# Fitting a minibinder to a mycobacterial ESAT-6-like protein

How can a small protein cover a long, greasy surface while also suiting the charges along its edges? That is the problem posed by this site on an ESAT-6-like protein from Mycobacterium, whose helices mix aliphatic and aromatic side chains with glutamates and lysines.

Target sequence: MATESGNARPAPQLSVDVAGVITSAKGIDVVNTEIKEAFAQLKREADAVIKGSWTGTAADKVHDGWREWQDGAGKITRALDQVNGLVAQAAQQFQQSDEAN

The starting minibinder, 77 residues long: SSLSEREKRRALYRILFKGEFLVVYKLKGVLSPEKVEEIAEEFKESIKKIAGGDDEDMEEAKKEALEEVKAEIAANQ

Backbone model:
Amino acid sequence: MATESGNARPAPQLSVDVAGVITSAKGIDVVNTEIKEAFAQLKREADAVIKGSWTGTAADKVHDGWREWQDGAGKITRALDQVNGLVAQAAQQFQQSDEAN
Amino acid sequence: SSLSEREKRRALYRILFKGEFLVVYKLKGVLSPEKVEEIAEEFKESIKKIAGGDDEDMEEAKKEALEEVKAEIAANQ
């Protein structure tokens, strides 16, 4: 048993220069948008299958599994949104500091 | 014969694996391989919780989903 406090995580691993940070933010935003669009399309397809006349225990289990899947998808997009926001904020502060000087 | 519960479930497996594979593909350029694998396992576990899945049906749906994702990636190039 080492220390009780957690390991040093989850720090972003990349980002040591401003240009790389700005490029990464744009790439993350594109990927996040594409993932959100894919989830929306998959949700429409899954809803079409689920909305049929499924009843009873099968319907309950499908709902549970589908909810968990959507929860996982939501965690991914929220995490990418947070990272993207932090990266964009840092890049903007660098640009404004540079202009002021 | 009309669509059975088994056929509906298999269609849903295919849709959900397609979602897993598309997301994993998109994330490979952004996240570490270790994190991507962790996410893929979470999706797989949620798919297994959809009741009554036969391992054989699930594996067939997974293969079909993979082929669909490959085709979609190629079409978007």

All structures and outcomes here are computational predictions, and none has been tested in the laboratory. Each mutant is made from and compared with the template, meaning the best design so far.

## E42->Q

What happens when E42->Q removes a charge from the binder's second helix?

The prediction is essentially unchanged, and the starting design remains the template. Neither glutamate nor glutamine keeps a steady contact with the target, so this charge probably matters little. Elsewhere, binder L12 loses touch with target V62.

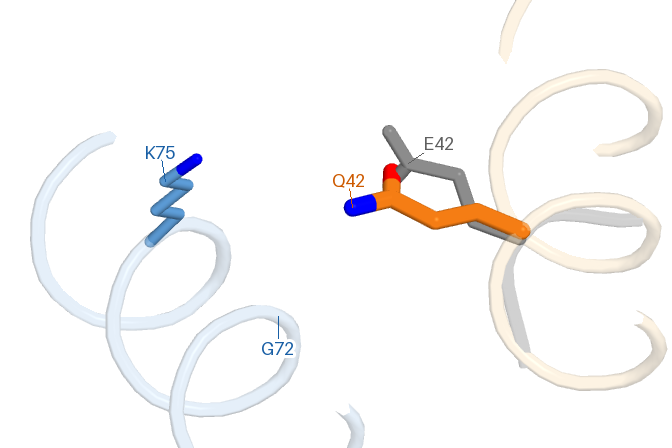
E42->Q near target G72 and K75, with the old side chain in gray, the new one in orange and target residues in blue. Each close-up shows one of several predicted models, with close polar atoms joined by dashes; the discussion ignores those that don't recur across predictions.

## V23->T

How does the binder respond to V23->T in its first helix?

There is no clear predicted gain or loss, so valine stays. Valine rests against target I35 and F39, whereas the similarly shaped but more polar threonine only grazes them and I76. Binder I47 also picks up target W69, while binder L12 lets go of V62.

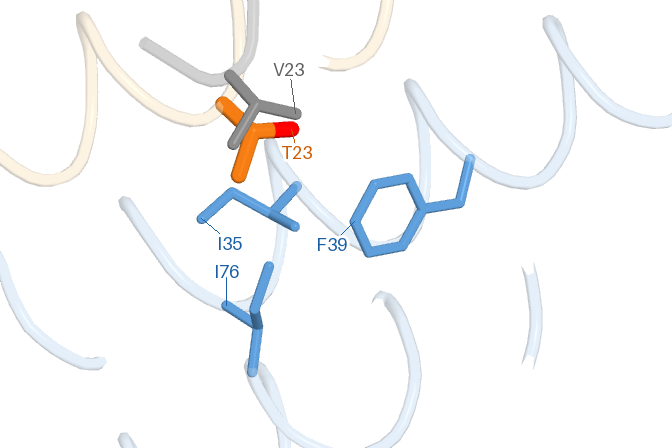
V23->T with target I35, F39 and I76.

## K26->N and A51->D

What comes of pairing K26->N with A51->D?

The pair gives a predicted loss and is dropped. Binder K26 lies against target E34 and I35 and forms a salt bridge with E34, while A51, in a binder loop, has no steady partner. The mutant cannot be placed reliably on the target. Losing the lysine's reach and charge is a plausible cause, but the aspartate may contribute too.

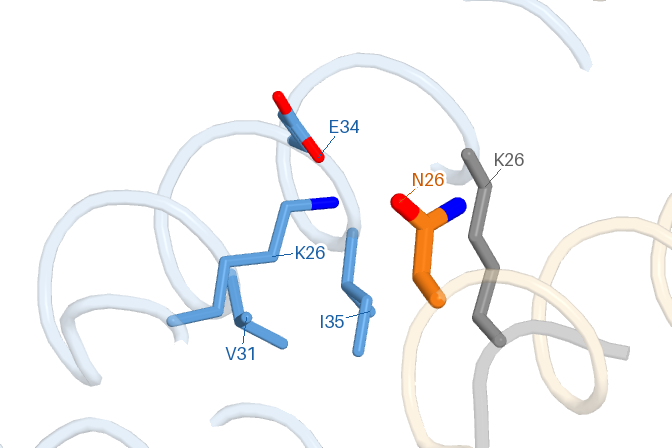
K26->N on the binder, with the target's own K26, V31, E34 and I35.

## K18->M

What does K18->M do in the first helix?

It brings a predicted loss, and lysine is retained. Binder K18 leans on target L42, which might seem a good partner for uncharged methionine, yet the mutant's position on the target becomes uncertain. The positive charge may be useful with target E45 nearby.

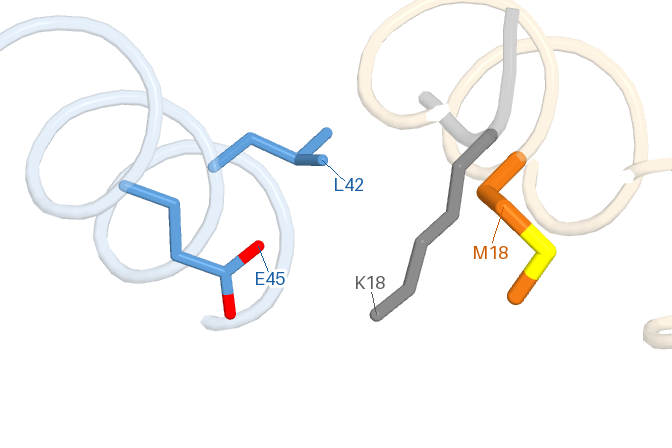
K18->M with target L42 and E45.

## I15->F

How does an aromatic ring fare in I15->F?

The result is a predicted loss, leaving the template as it is. Binder I15 sits against target E45, and with phenylalanine no dependable arrangement of the complex emerges. The rigid ring may need more room than this spot offers.

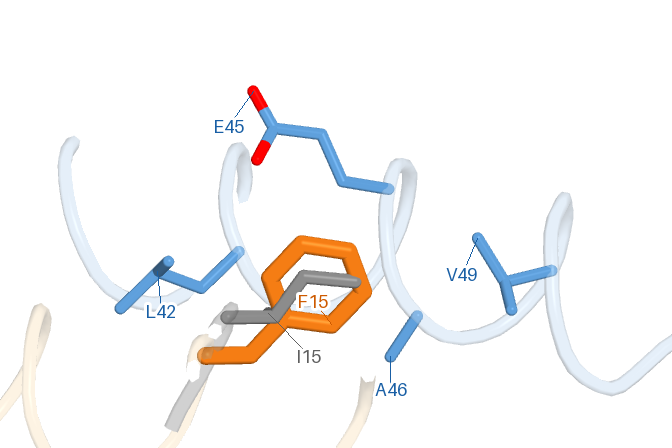
I15->F with target L42, E45, A46 and V49.

## I15->R

And what of a positive charge at the same position, I15->R?

This too is a predicted loss, so isoleucine stays. Arginine could in principle pair with target E45, which isoleucine touches, but the complex is too uncertain to show any pairing. Taken with the phenylalanine result, this suggests that the position prefers a compact nonpolar side chain.

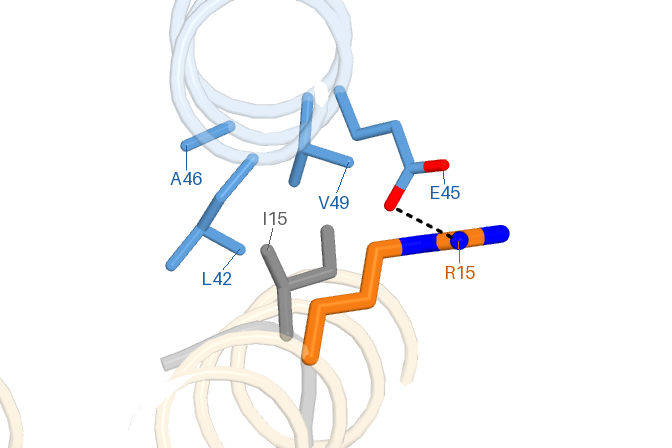
I15->R with target L42, E45, A46 and V49.

## L22->Y

What follows from L22->Y in the first helix?

A predicted gain follows, and this mutant becomes the template. Leucine has no lasting contact with the target, but tyrosine reaches target A38. Alanine's small side chain leaves space for a ring to lie over the helix, which may explain the benefit. Binder L12 gives up its contact with target V62.

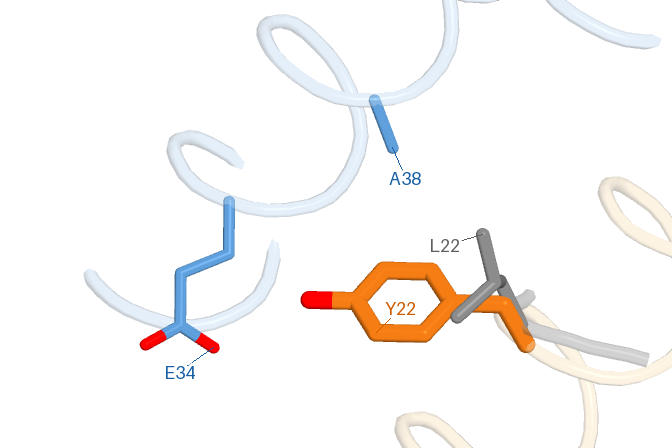
L22->Y with target E34 and A38.

## G52->L

What is the effect of adding a side chain to a binder loop with G52->L?

The prediction stays about level, and the template keeps glycine. Where glycine has no steady partner, leucine meets target A58 and K61, and binder K18 gains a salt bridge with target E45. These added contacts do not translate into a better design.

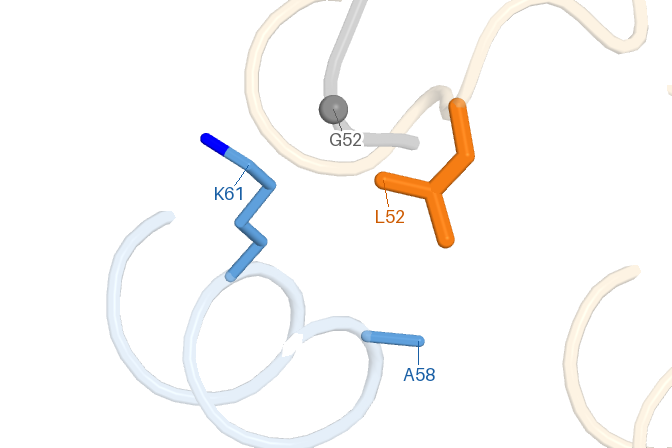
G52->L with target A58 and K61.

## V23->L and F43->W

How do V23->L and F43->W, one in each interface helix, work together?

They produce a large predicted loss, and neither is kept. Leucine preserves valine's contacts with target I35 and F39. Binder F43 nestles among target F39, W69, G72, A73 and I76, but tryptophan loses G72 and A73, and binder I15 parts from target A46. The larger ring may fit poorly over those small residues, although the pairing prevents assigning blame.

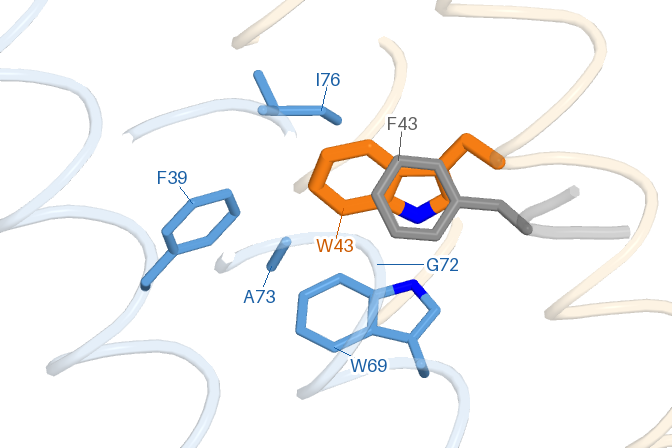
F43->W with target F39, W69, G72, A73 and I76.

## E5->Y and G19->S

What happens with both E5->Y and G19->S in the first helix?

The mutant shows a predicted loss and is set aside. Tyrosine keeps glutamate's contact with target W54 and adds A58 and V62. Serine presses on target W69, where glycine only brushes L42 and W69, and binder F43 loses target A73. Crowding near W69 is one possible cause, but neither substitution is tested alone.

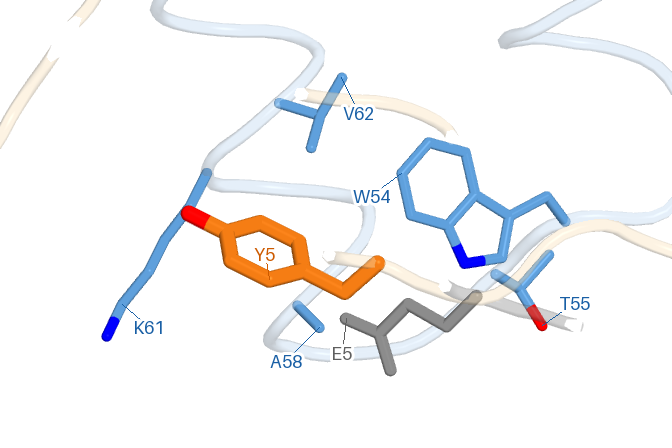
E5->Y with target W54, T55, A58, K61 and V62.

## L27->W and F43->W

What do two tryptophans, L27->W and F43->W, do to the design?

The predicted loss is large, and the template stands. Binder L27 normally touches target I35 and L80, and binder F43 fills the patch around target G72 and A73. The mutant has no trustworthy placement. Excess bulk is a reasonable guess, and F43->W is suspect because both mutants containing it fare badly, though it is not isolated.

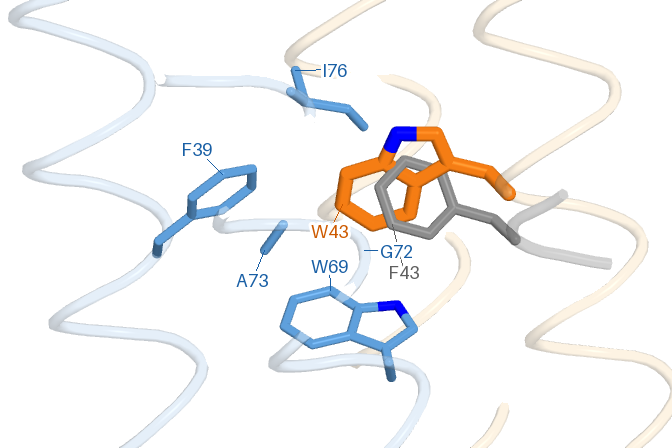
F43->W with target F39, W69, G72, A73 and I76.

## V23->I

Does one extra carbon, through V23->I, make a difference?

It makes little predicted difference, so valine remains. Isoleucine holds on to target I35 and F39 and also reaches W69, while binder V30 picks up target T23. As threonine is also tolerated, binder position 23 seems to accept modest changes among beta-branched side chains.

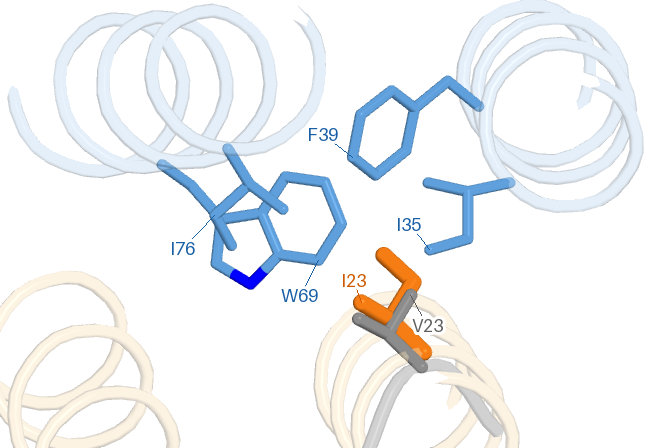
V23->I with target I35, F39, W69 and I76.

## I39->S and F43->L

What if I39->S and F43->L shrink two side chains in the second helix?

The predicted outcome is neutral, and neither is carried forward. Serine still touches target I76, as isoleucine does. Leucine keeps target W69, G72 and I76 but gives up phenylalanine's contacts with F39 and A73. This part of the binder appears able to do without some bulk, including the aromatic ring.

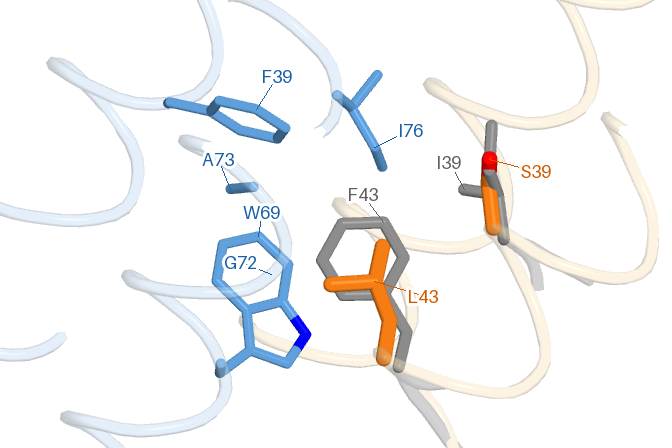
F43->L and I39->S with target F39, W69, G72, A73 and I76.

## K26->W

How does trading a charge for a ring with K26->W turn out?

It causes a large predicted loss, and lysine stays. Tryptophan still covers target E34 and I35 and adds V31, but the salt bridge with E34 is gone, and binder V23 loses target I35. More nonpolar surface apparently cannot replace the charge pair, a reading consistent with the earlier mutant carrying asparagine here.

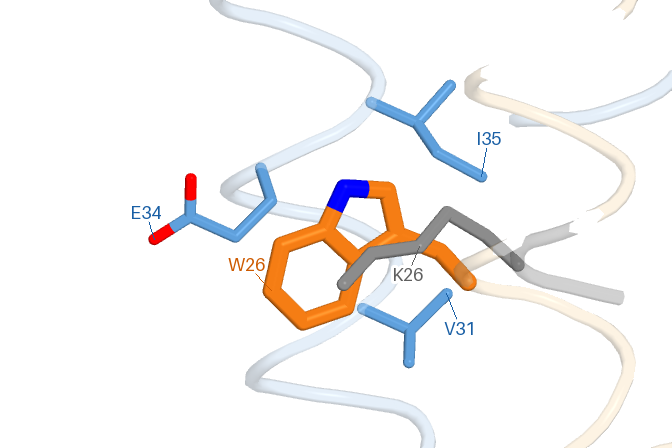
K26->W with target V31, E34 and I35.

## I15->F and I39->L

What results when I15->F is combined with I39->L?

A large predicted loss results, and both are discarded. In this template, binder I15 fits against target L42, E45 and A46, and binder I39 against I76. How the mutant sits on the target is unresolved. Phenylalanine is the likelier cause, since it gave a loss by itself in the starting design, but leucine's share is unknown.

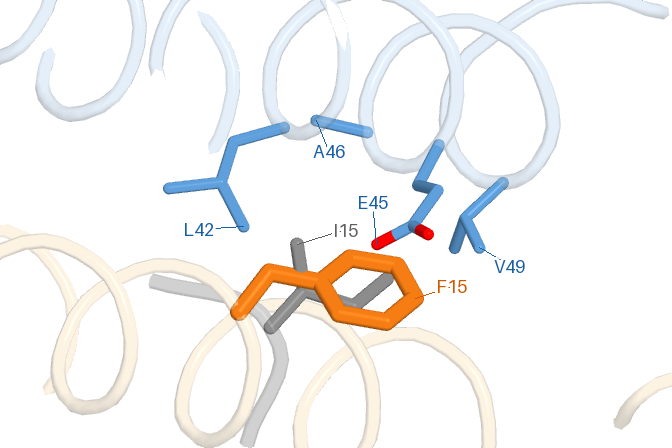
I15->F with target L42, E45, A46 and V49.

## L16->G

What happens when L16->G removes a side chain from the first helix?

The substitution yields a predicted gain and joins Y22 in the template. Leucine lies against target W66 and W69, whereas glycine makes a backbone hydrogen bond to W69. Binder L12 now reaches target V49, I15 reaches W66 and K18 reaches L42, although binder V23 and V30 lose I35 and V31, respectively.

Glycine usually destabilizes a helix. Here, removing the side chain may let the helix settle closer to the target's bulky tryptophans, outweighing that cost.

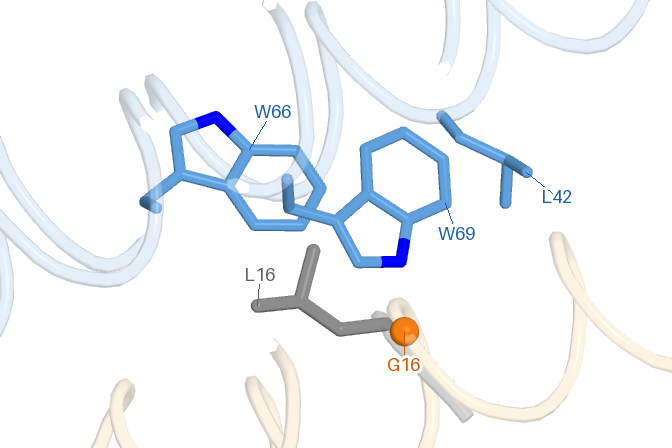
L16->G with target L42, W66 and W69.

## I50->M and G52->L

How do I50->M and G52->L fare at the end of the second helix and in the loop beyond?

Together they give a predicted gain, and both enter the template. Methionine keeps isoleucine's contacts with target G65 and W66 and adds V62, perhaps because its flexible chain reaches farther. Leucine meets target A58 and K61, which glycine does not engage, while binder L12 loses target W54.

G52->L alone was neutral on an earlier template. The benefit could therefore come from methionine, from the combination, or from leucine acting differently now that binder G16 is present.

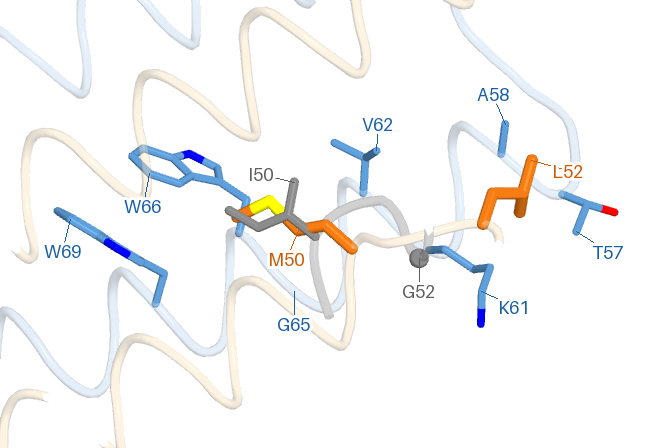
I50->M and G52->L with target T57, A58, K61, V62, G65, W66 and W69.

## S2->N

What does S2->N do near the binder's amino terminus?

The prediction hardly moves, and serine is kept. Neither residue has a steady contact with the target, so exchanging one small polar side chain for another probably leaves the interface undisturbed.

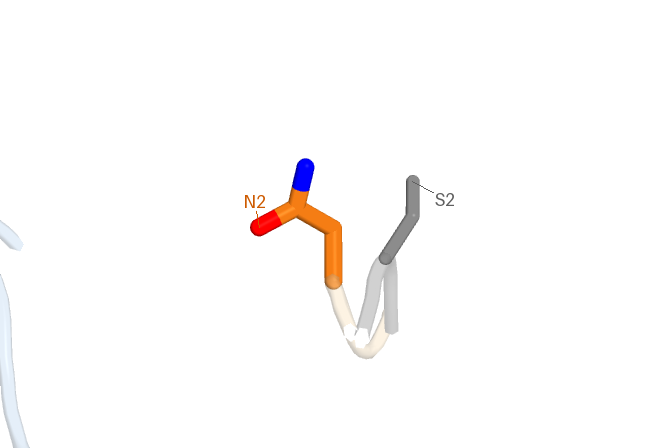
S2->N, with no target residue close enough to be drawn.

## V30->L

How does a longer side chain in a binder loop, V30->L, affect the design?

Neither a predicted gain nor a loss emerges, so the template is unchanged. Valine skims target I28 and V31, while leucine settles more firmly against V31. That firmer contact at the end of the interface seems to count for little.

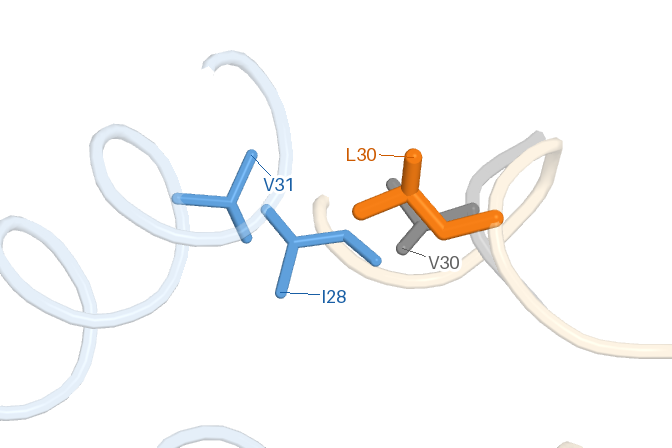
V30->L with target I28 and V31.

## The design with L16->G, L22->Y, I50->M and G52->L

Which design comes out best overall?

The template carrying these four substitutions does. It shows a large predicted gain over the start, and its interface is modelled with confidence.

Final sequence: SSLSEREKRRALYRIGFKGEFYVVYKLKGVLSPEKVEEIAEEFKESIKKMALGDDEDMEEAKKEALEEVKAEIAANQ

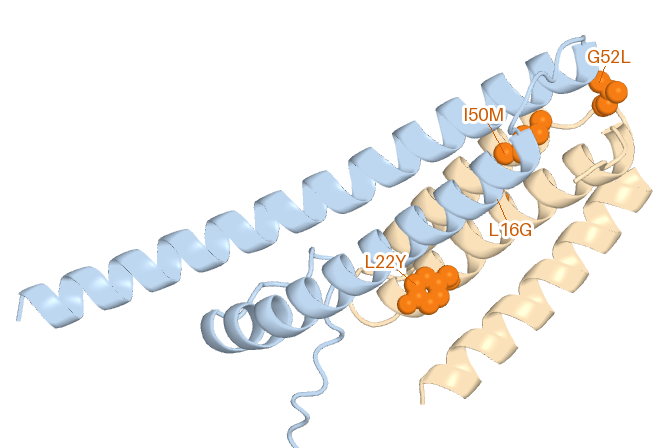
The whole final complex, with the target in pale blue, the binder in pale orange and the side chains that differ from the start as orange spheres.

## What does this target want from a binder?

The predictions favor a closely fitted nonpolar face bordered by positive charges. On the first helix, that means aliphatic L12 against target V49, I50, V62 and W66, and compact I15 against target L42, E45, A46 and W66. Glycine is preferred to leucine at binder position 16, beside target W69, and tyrosine to leucine at 22, over target A38. Binder E5, K8 and R9 surround target W54, while medium-sized V23 and L27 cover target F39, I35 and L80.

On the second helix, binder I39 and F43 cover the region around target I76, and smaller residues are tolerated there. Farther along, flexible M50 and nonpolar L52 are favored as a pair, spanning the target from A58 to W66. At the edges, binder K18, K26 and K49 form modelled salt bridges with target E45, E34 and E68, respectively, and single substitutions support keeping the first two.

The predictions disfavor phenylalanine or arginine at binder position 15, methionine at 18 and tryptophan at 26. They also disfavor tryptophan at 43 together with a larger residue at 23 or 27, and tyrosine at 5 together with serine at 19. Extra contacts alone are a poor guide: the favored designs preserve the charge pairs and leave room for the target's own aromatic side chains.